# Side-chain swaps in a nanobody against MsrA

The target was peptide methionine sulfoxide reductase MsrA.

Target sequence: MSDASHDDELETATLGGGCFWCVEAVLKELDGVRSVTSGYAGGHVEDPSYEAVCRGETGHAEVVQVAFAPETIAFRDLLEVFFTIHTPTTLNREGPDVGSQYRSAVYYHNDEQRRVVESVIGELEPLYDDDIVTEVEPLETFYPAEEYHQDYFDKNPSDTYCTVNVNPKLSKLREKHAELLA

Starting nanobody, numbered sequentially: QVQLVESGGGLVQAGGSLRLSCAVSGRNIHRMASGWFRQAPGKEREFVAGITPFIGTTYVADSAKGRFTISRDNAKNSVYLQMDSLKPEDTALYYCAAGYLSPDARPEEFADSDYWGQGTQVTVSS

Backbone model:
């Protein structure tokens, strides 16, 4: 009997694509995703609060950190969903949310992730009228967001923001990537 | 840049109603705490009503409970104060305030709002 299951080996990805409630809600639906934690990365302030990030003085993006089983879902598949559900061509904005905290970003954990992200962006670039502006940088520190932000959509599915902004992204996930759903 | 612009003030007879509006530009009101303060001549500014960010818990000062209702319209990025059964003691300059406060902020924390309007005058005659 093996003490280590290959199904239990996890990789981690750190992705920003607008409001982390939206990205969390979508990525949690994927088969092979074991956890999604909302938080902050890419800025210069240690242990930031949500309020400080919103004031635009921390340099952080809203991100999710995803633990996933690569045997079930590849990092490339995760990225394809990620780029499907947000707009990577608008600097410091995602839909109605304007601010540097809503920028498209991938903070890579290793060189293989960097290579895969650059490959995916290269394949996607011809499909857009505008340049992809996704920030691609090494991850330094990930700061988890406050507990009331975690699982926000699950806790508050009737919130007006969620019904207007999250539900369309979930619909797009189901239409375009049904084969990846849990 | 964030601007808060109040409107809807004016002269009204006791027992009447007014609806104050605060249009917010530059930031998304859904993510902010917002509310209303008032200041009568010779008195300190006092909290009237507030709504916390996101889902939003509303608070109304004891002096206005049952008479004033705060609401928020995210599509218009605006916050409103419906004032019914107005009394002469409601006469004051009414200020809109908004800021980044915790979703569990208490009424006293609304005074620490990041942004304030210029105010709109409400005058209630006998």
């Amino acid at each position: 009997m093996s003490d280590a299951s290959h199904d239990d080996e996890l990789e981690t990805a750190t992705l920003g694509g607008g409001c982390f409630w939206c990205v969390e809600a979508v990525l949690k639906e994927l088969d092979g995703v074991r956890s999604v934690t909302s938080g902050y990365a890419g800025g210069h302030v240690e242990d930031p609060s949500y309020e400080a990030v919103c004031r635009g003085e921390t340099g952080h993006a809203e991100v999710v950190q995803v633990a996933f089983a690569p045997e079930t879902i590849a990092f490339r598949d995760l990225l394809e969903v990620f780029f499907t559900i947000h707009t990577p061509t608008t600097l410091n904005r995602e839909g109605p949310d304007v601010g540097s905290q809503y920028r498209s970003a991938v903070y890579y954990h290793n060189d293989e992730q960097r290579r895969v992200v650059e490959s995916v962006i290269g394949e996607l670039e011809p499909l857009y009228d505008d340049d992809i502006v996704t920030e691609v940088e090494p991850l330094e520190t990930f700061y988890p967001a406050e507990e009331y932000h975690q699982d926000y959509f699950d806790k508050n599915p009737s919130d007006t923001y969620c019904t207007v902004n999250v539900n369309p992204k979930l619909s797009k996930l189901r239409e375009k990537h049904a084969e990846l759903l849990a | 840049q964030v601007q808060l612009v109040e409107s809807g003030g004016g002269l009204v007879q006791a027992g009447g109603s007014l609806r104050l509006s605060c249009a917010v530009s530059g930031r998304n009101i859904h993510r902010m705490a917002s509310g209303w303060f008032r200041q009568a001549p010779g008195k300190e500014r006092e909290f009237v009503a507030g709504i916390t960010p996101f889902i939003g818990t509303t608070y109304v000062a004891d002096s206005a409970k049952g008479r004033f209702t705060i609401s928020r319209d995210n599509a218009k990025n605006s916050v409103y104060l419906q004032m019914d059964s107005l009394k002469p003691e409601d006469t004051a300059l009414y200020y809109c305030a908004a800021g980044y406060l915790s979703p569990d902020a208490r009424p006293e924390e609304f005074a620490d709002s990041d942004y304030w309007g210029q105010g709109t005058q409400v005058t209630v005659s006998s």

All structures and shifts in binding described here came from computation, not experiment.

## 1. R27M

The CDR1 swap R27M sharply decreased predicted affinity relative to the starting design, which remained the running best. The arginine had only grazed target C54 and R55, and the mutant could not be placed reliably. Such faint contacts did not explain the loss.

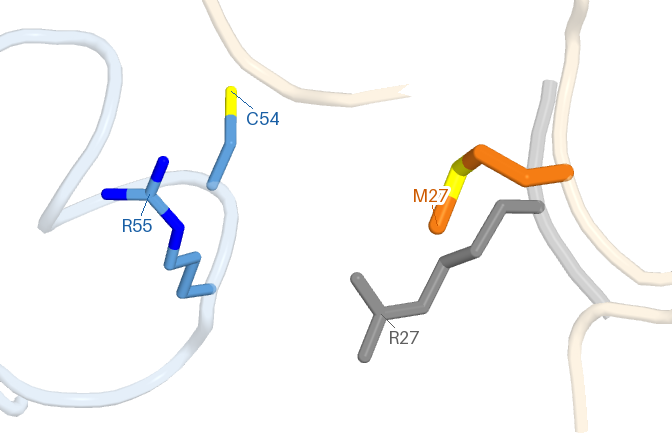
R27M near target C54 and R55, with the old side chain gray, the new one orange and target residues blue. Dashes in these pictures mark polar contacts in a single prediction; the description keeps to bonds found in a majority of the models.

## 2. S102P

With S102P in CDR3, predicted affinity increased, and this mutant became the running best. Serine had scarcely reached target E51, whereas proline packed against it. The ring may have supplied nonpolar surface while stiffening the loop.

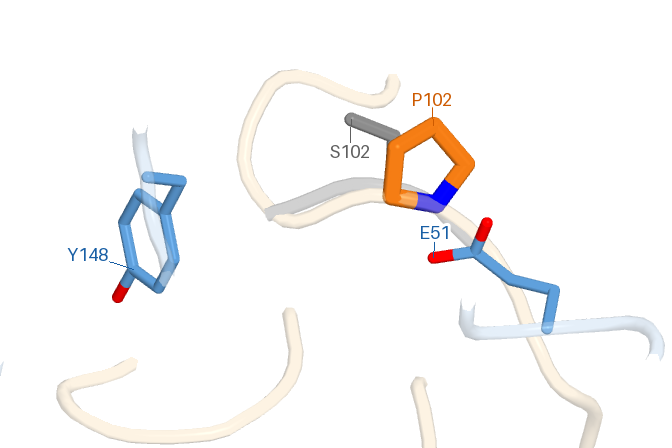
S102P beside target E51 and Y148.

## 3. H30F

H30F, in CDR1, increased predicted affinity and was carried forward. Histidine had rested on target Y161; phenylalanine kept that contact and added target W21, although binder I55 lost its packing on target D159. A larger, less polar ring probably suited these aromatic neighbours.

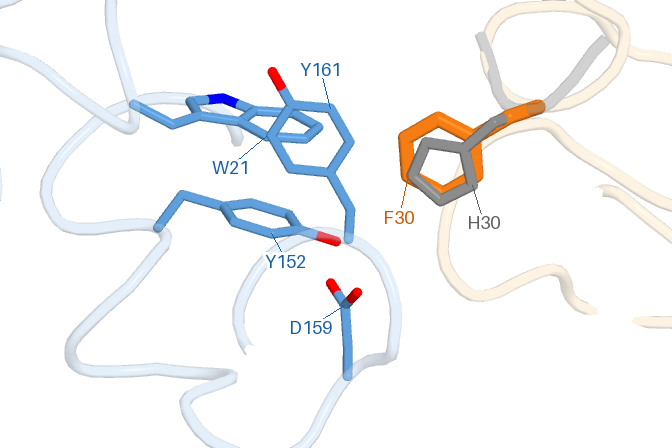
H30F among target W21, Y152, D159 and Y161.

## 4. R31Y, P103D and D114S

Combining R31Y, P103D and D114S produced a large decrease in predicted affinity, and the mutant was dropped. Binder R31 had hydrogen-bonded to target Y50, Y102 and Y161 and formed a salt bridge with D97. In CDR3, P103 had packed on target Y148, and D114 had paired with target R55. No dependable binding mode emerged. Removing two salt bridges was a plausible cause, but no single swap could be blamed.

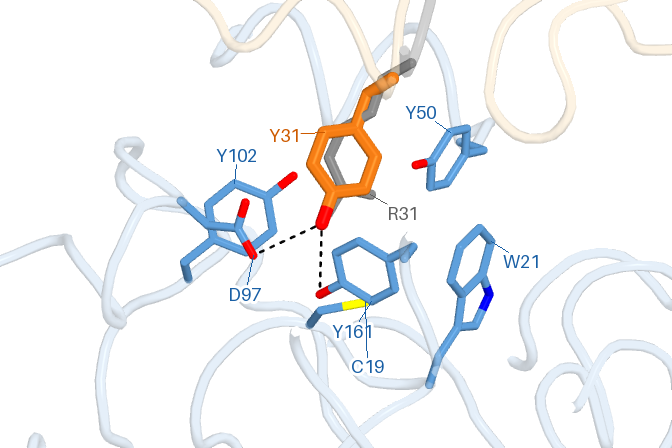
R31Y with nearby target residues, including Y50, D97, Y102 and Y161.

## 5. F30L

Predicted affinity decreased steeply with F30L, so phenylalanine stayed. Leucine still lay against target Y161 but no longer reached W21. Histidine had also lacked that contact, so the size of the drop suggested that a flat ring mattered in itself, beyond hydrophobicity.

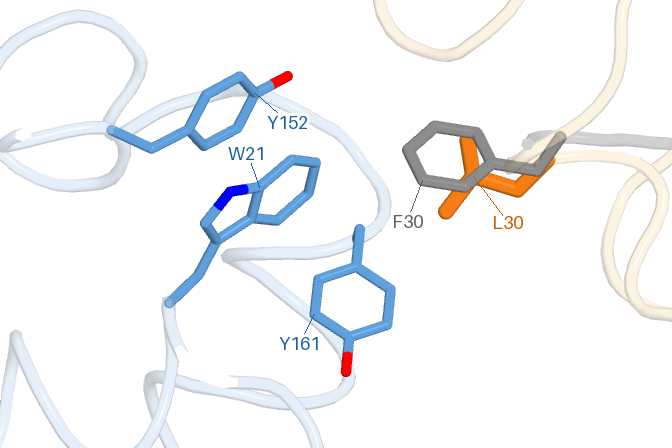
F30L beside target W21, Y152 and Y161.

## 6. P103N

P103N decreased predicted affinity and was not kept. Asparagine packed on target Y148 as proline had, but neighbouring binder P102 lost its contact with target E51. P103 may therefore have helped hold CDR3 in shape.

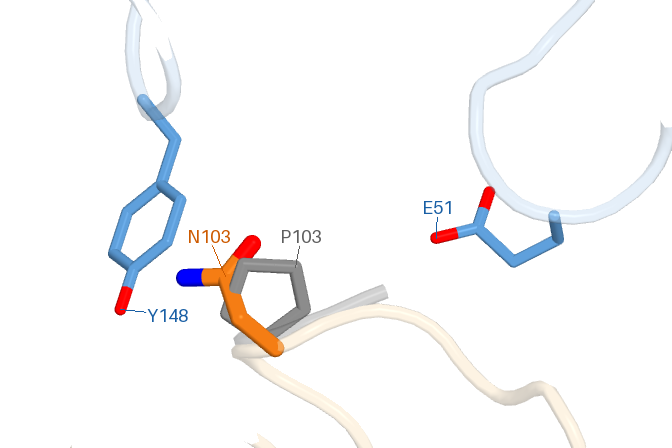
P103N near target E51 and Y148.

## 7. L101D

A large decrease in predicted affinity followed the CDR3 swap L101D, leaving the running best unchanged. Leucine had only brushed target E51, and the mutant's placement was uncertain. Aspartate may have been repelled by that glutamate, or may have disturbed the loop.

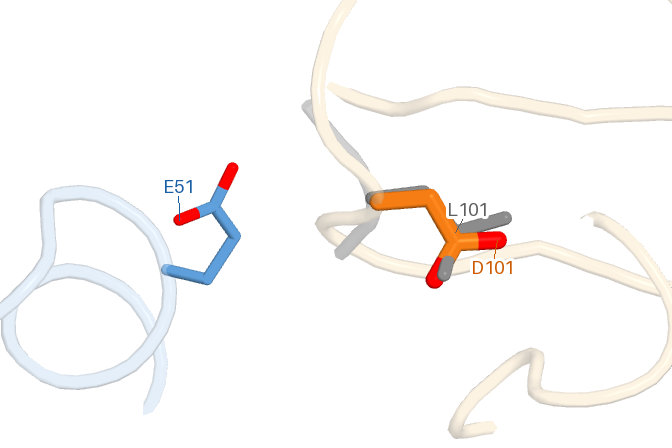
L101D near target E51.

## 8. N28T, F30R and F54Y

Together, N28T, F30R and F54Y greatly decreased predicted affinity and were set aside. Binder N28 had been marginally in contact with target D97, while F30 had packed on W21 and Y161. In CDR2, F54 had nestled among target W21, Y50, Y148 and H149. The mutant had no trustworthy pose. Adding a charge and a hydroxyl to these aromatic surroundings may have been costly, though the effects were not separated.

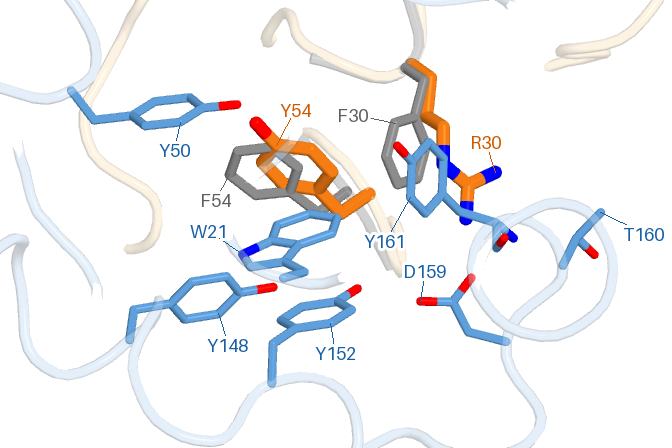
F54Y and F30R overlaid on the earlier design's pose, near target residues including W21, Y50, Y148 and Y161.

## 9. P102S

Reverting binder position 102 with P102S decreased predicted affinity, and proline was retained. Packing on target E51 faded to a glancing contact, mirroring mutant 2 and supporting a role for the proline ring.

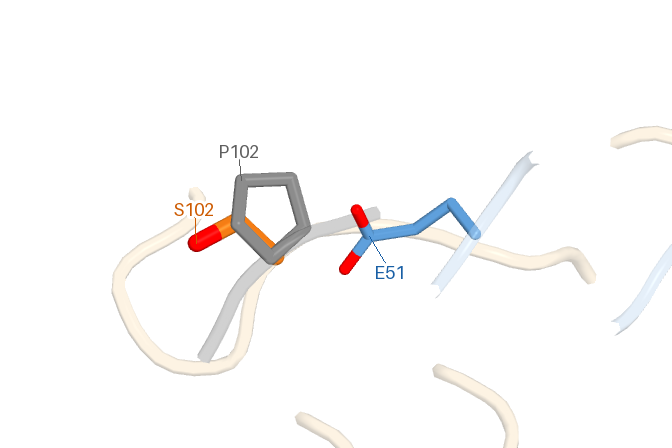
P102S beside target E51.

## 10. R31H, S34T and S113A

R31H, S34T and S113A jointly increased predicted affinity, giving a new running best. Histidine kept the hydrogen bond to target Y50, replaced the D97 salt bridge with a hydrogen bond, and packed on Y161 instead of hydrogen-bonding to it. Contact with target Y102 disappeared. Elsewhere, binder N28 gained a hydrogen bond to target D97, while I55 stopped packing on target N156.

Binder positions 34 and 113 made no lasting target contact before or after. The compact histidine may have let CDR1 settle more favorably, but the gain belonged to the three swaps together.

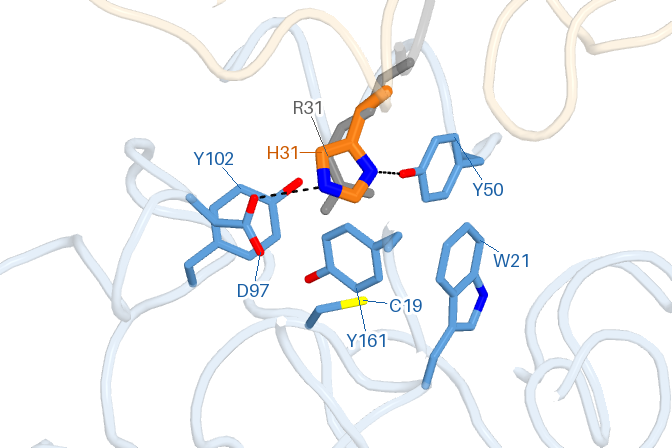
R31H among target residues including Y50, D97, Y102 and Y161.

## 11. Y100L

Y100L, in CDR3, decreased predicted affinity by a wide margin and was discarded. Tyrosine had packed across target E51, C54 and R55, with a backbone hydrogen bond to R55. With leucine, no convincing complex was obtained, perhaps because a branched side chain could not cover the same stretch of helix.

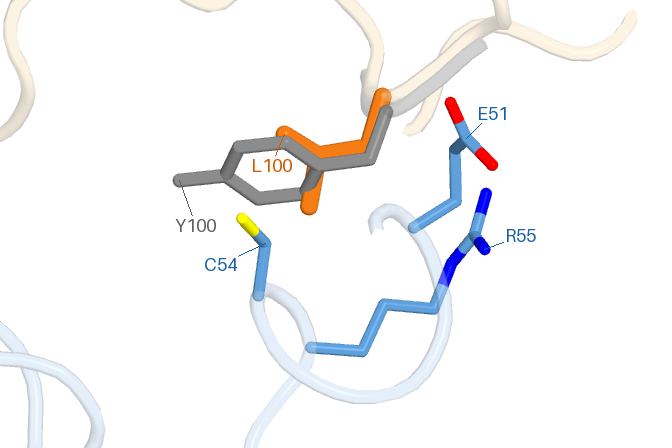
Y100L beside target E51, C54 and R55.

## 12. H31R, I55G and P102S

Predicted affinity decreased when H31R, I55G and P102S were combined, so the running best stood. Arginine regained its salt bridge to target D97 and its hydrogen bonds to Y102 and Y161. Binder R27 also gained a hydrogen bond to the backbone of target C54. However, binder N28 lost target D97, and F30 lost a contact it had acquired with target D159.

Glycine removed the light contacts of I55 with target Y152, N156 and D159, and serine again loosened the packing on E51. Since P102S alone had been unfavorable, the other swaps could not be judged.

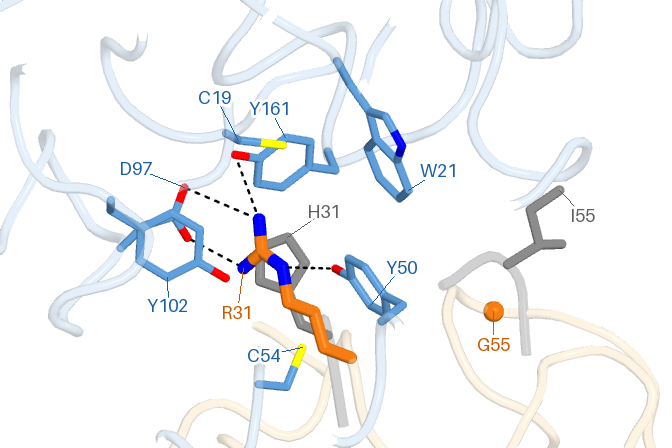
H31R and I55G with target residues including Y50, D97, Y102 and Y161.

## 13. R106E

R106E left predicted affinity essentially unchanged and was not adopted. Neither side chain at this CDR3 position made persistent contact with the target, which probably explained why reversing the charge was tolerated.

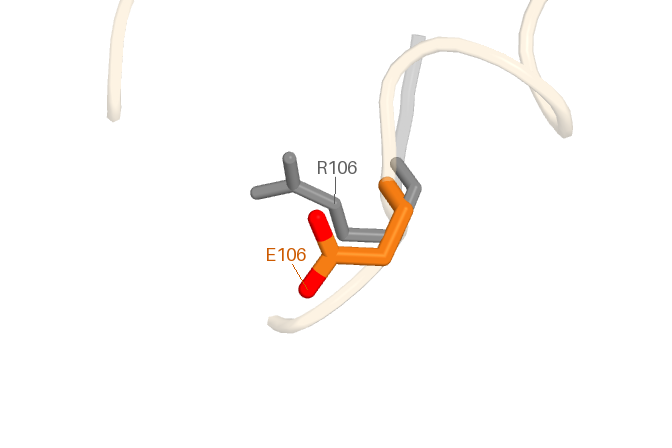
R106E, with no target residue close enough to be drawn.

## 14. F30L, F54Y and Y100L

The combination of F30L, F54Y and Y100L brought a severe decrease in predicted affinity and was not retained. It altered three binder rings: F30 on target W21, D159 and Y161, F54 in its aromatic cluster, and Y100 along target E51, C54 and R55. The resulting pose was unreliable. Each leucine swap had been very costly alone, so the effect of F54Y remained unknown.

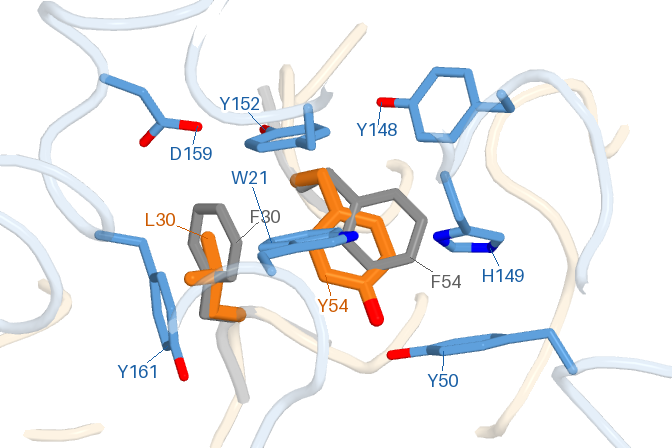
F54Y and F30L superimposed on the earlier design's pose, near target residues including W21, Y50, Y148 and Y161.

## 15. G26E, R27Q and Y100F

With G26E, R27Q and Y100F, predicted affinity decreased, and the running best was kept. Binder positions 26 and 27 only skimmed target V98, both before and after. Phenylalanine preserved the tyrosine's packing on target E51, C54 and R55 and the backbone hydrogen bond, so the contacts did not explain the decline. Lost glycine flexibility, a more negative CDR1 or the missing hydroxyl could each have contributed.

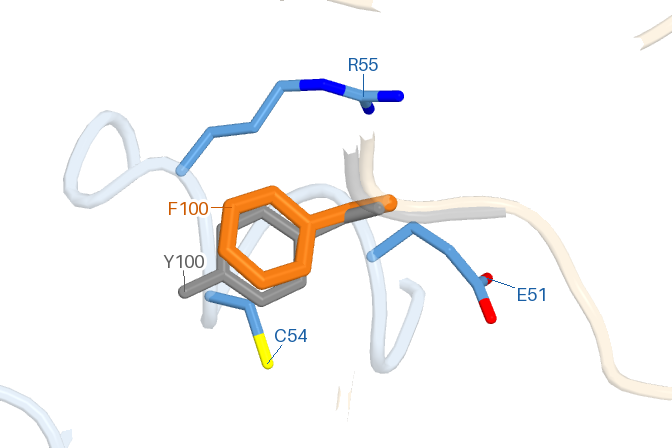
Y100F beside target E51, C54 and R55.

## What the predictions favored

Mutant 10 was the best design overall, carrying H30F, R31H, S34T, S102P and S113A. Its interface was modelled with confidence, and its predicted affinity was greatly increased over the start.

Final sequence: QVQLVESGGGLVQAGGSLRLSCAVSGRNIFHMATGWFRQAPGKEREFVAGITPFIGTTYVADSAKGRFTISRDNAKNSVYLQMDSLKPEDTALYYCAAGYLPPDARPEEFADADYWGQGTQVTVSS

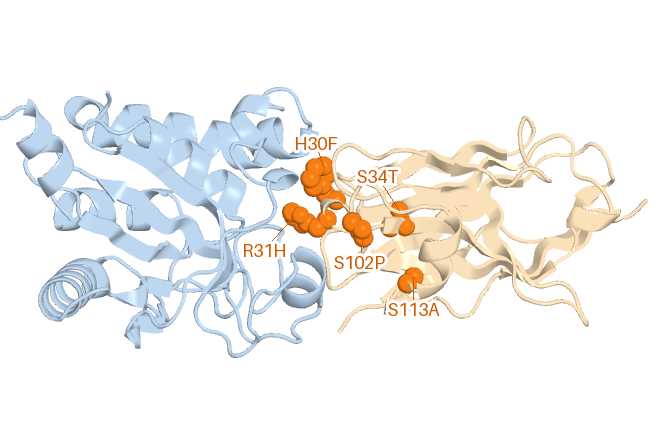
The final complex, with the target pale blue, the binder pale orange and side chains differing from the start as orange spheres.

The predictions favored aromatic rings at binder positions 30 and 100: phenylalanine against target W21 and Y161, and tyrosine along target E51, C54 and R55. Prolines were preferred at binder positions 102 and 103, against target E51 and Y148. The best design also used N28 and H31 to hydrogen-bond target D97, F54 to pack among target W21, Y50, Y148 and H149, and D114 to pair with target R55, although none of these was varied alone.

The predictions disfavored leucine at binder position 30 or 100, and replacing either proline with the small polar residues tried. Methionine at 27 and aspartate at 101 were also best avoided, even though the original residues hardly reached the target.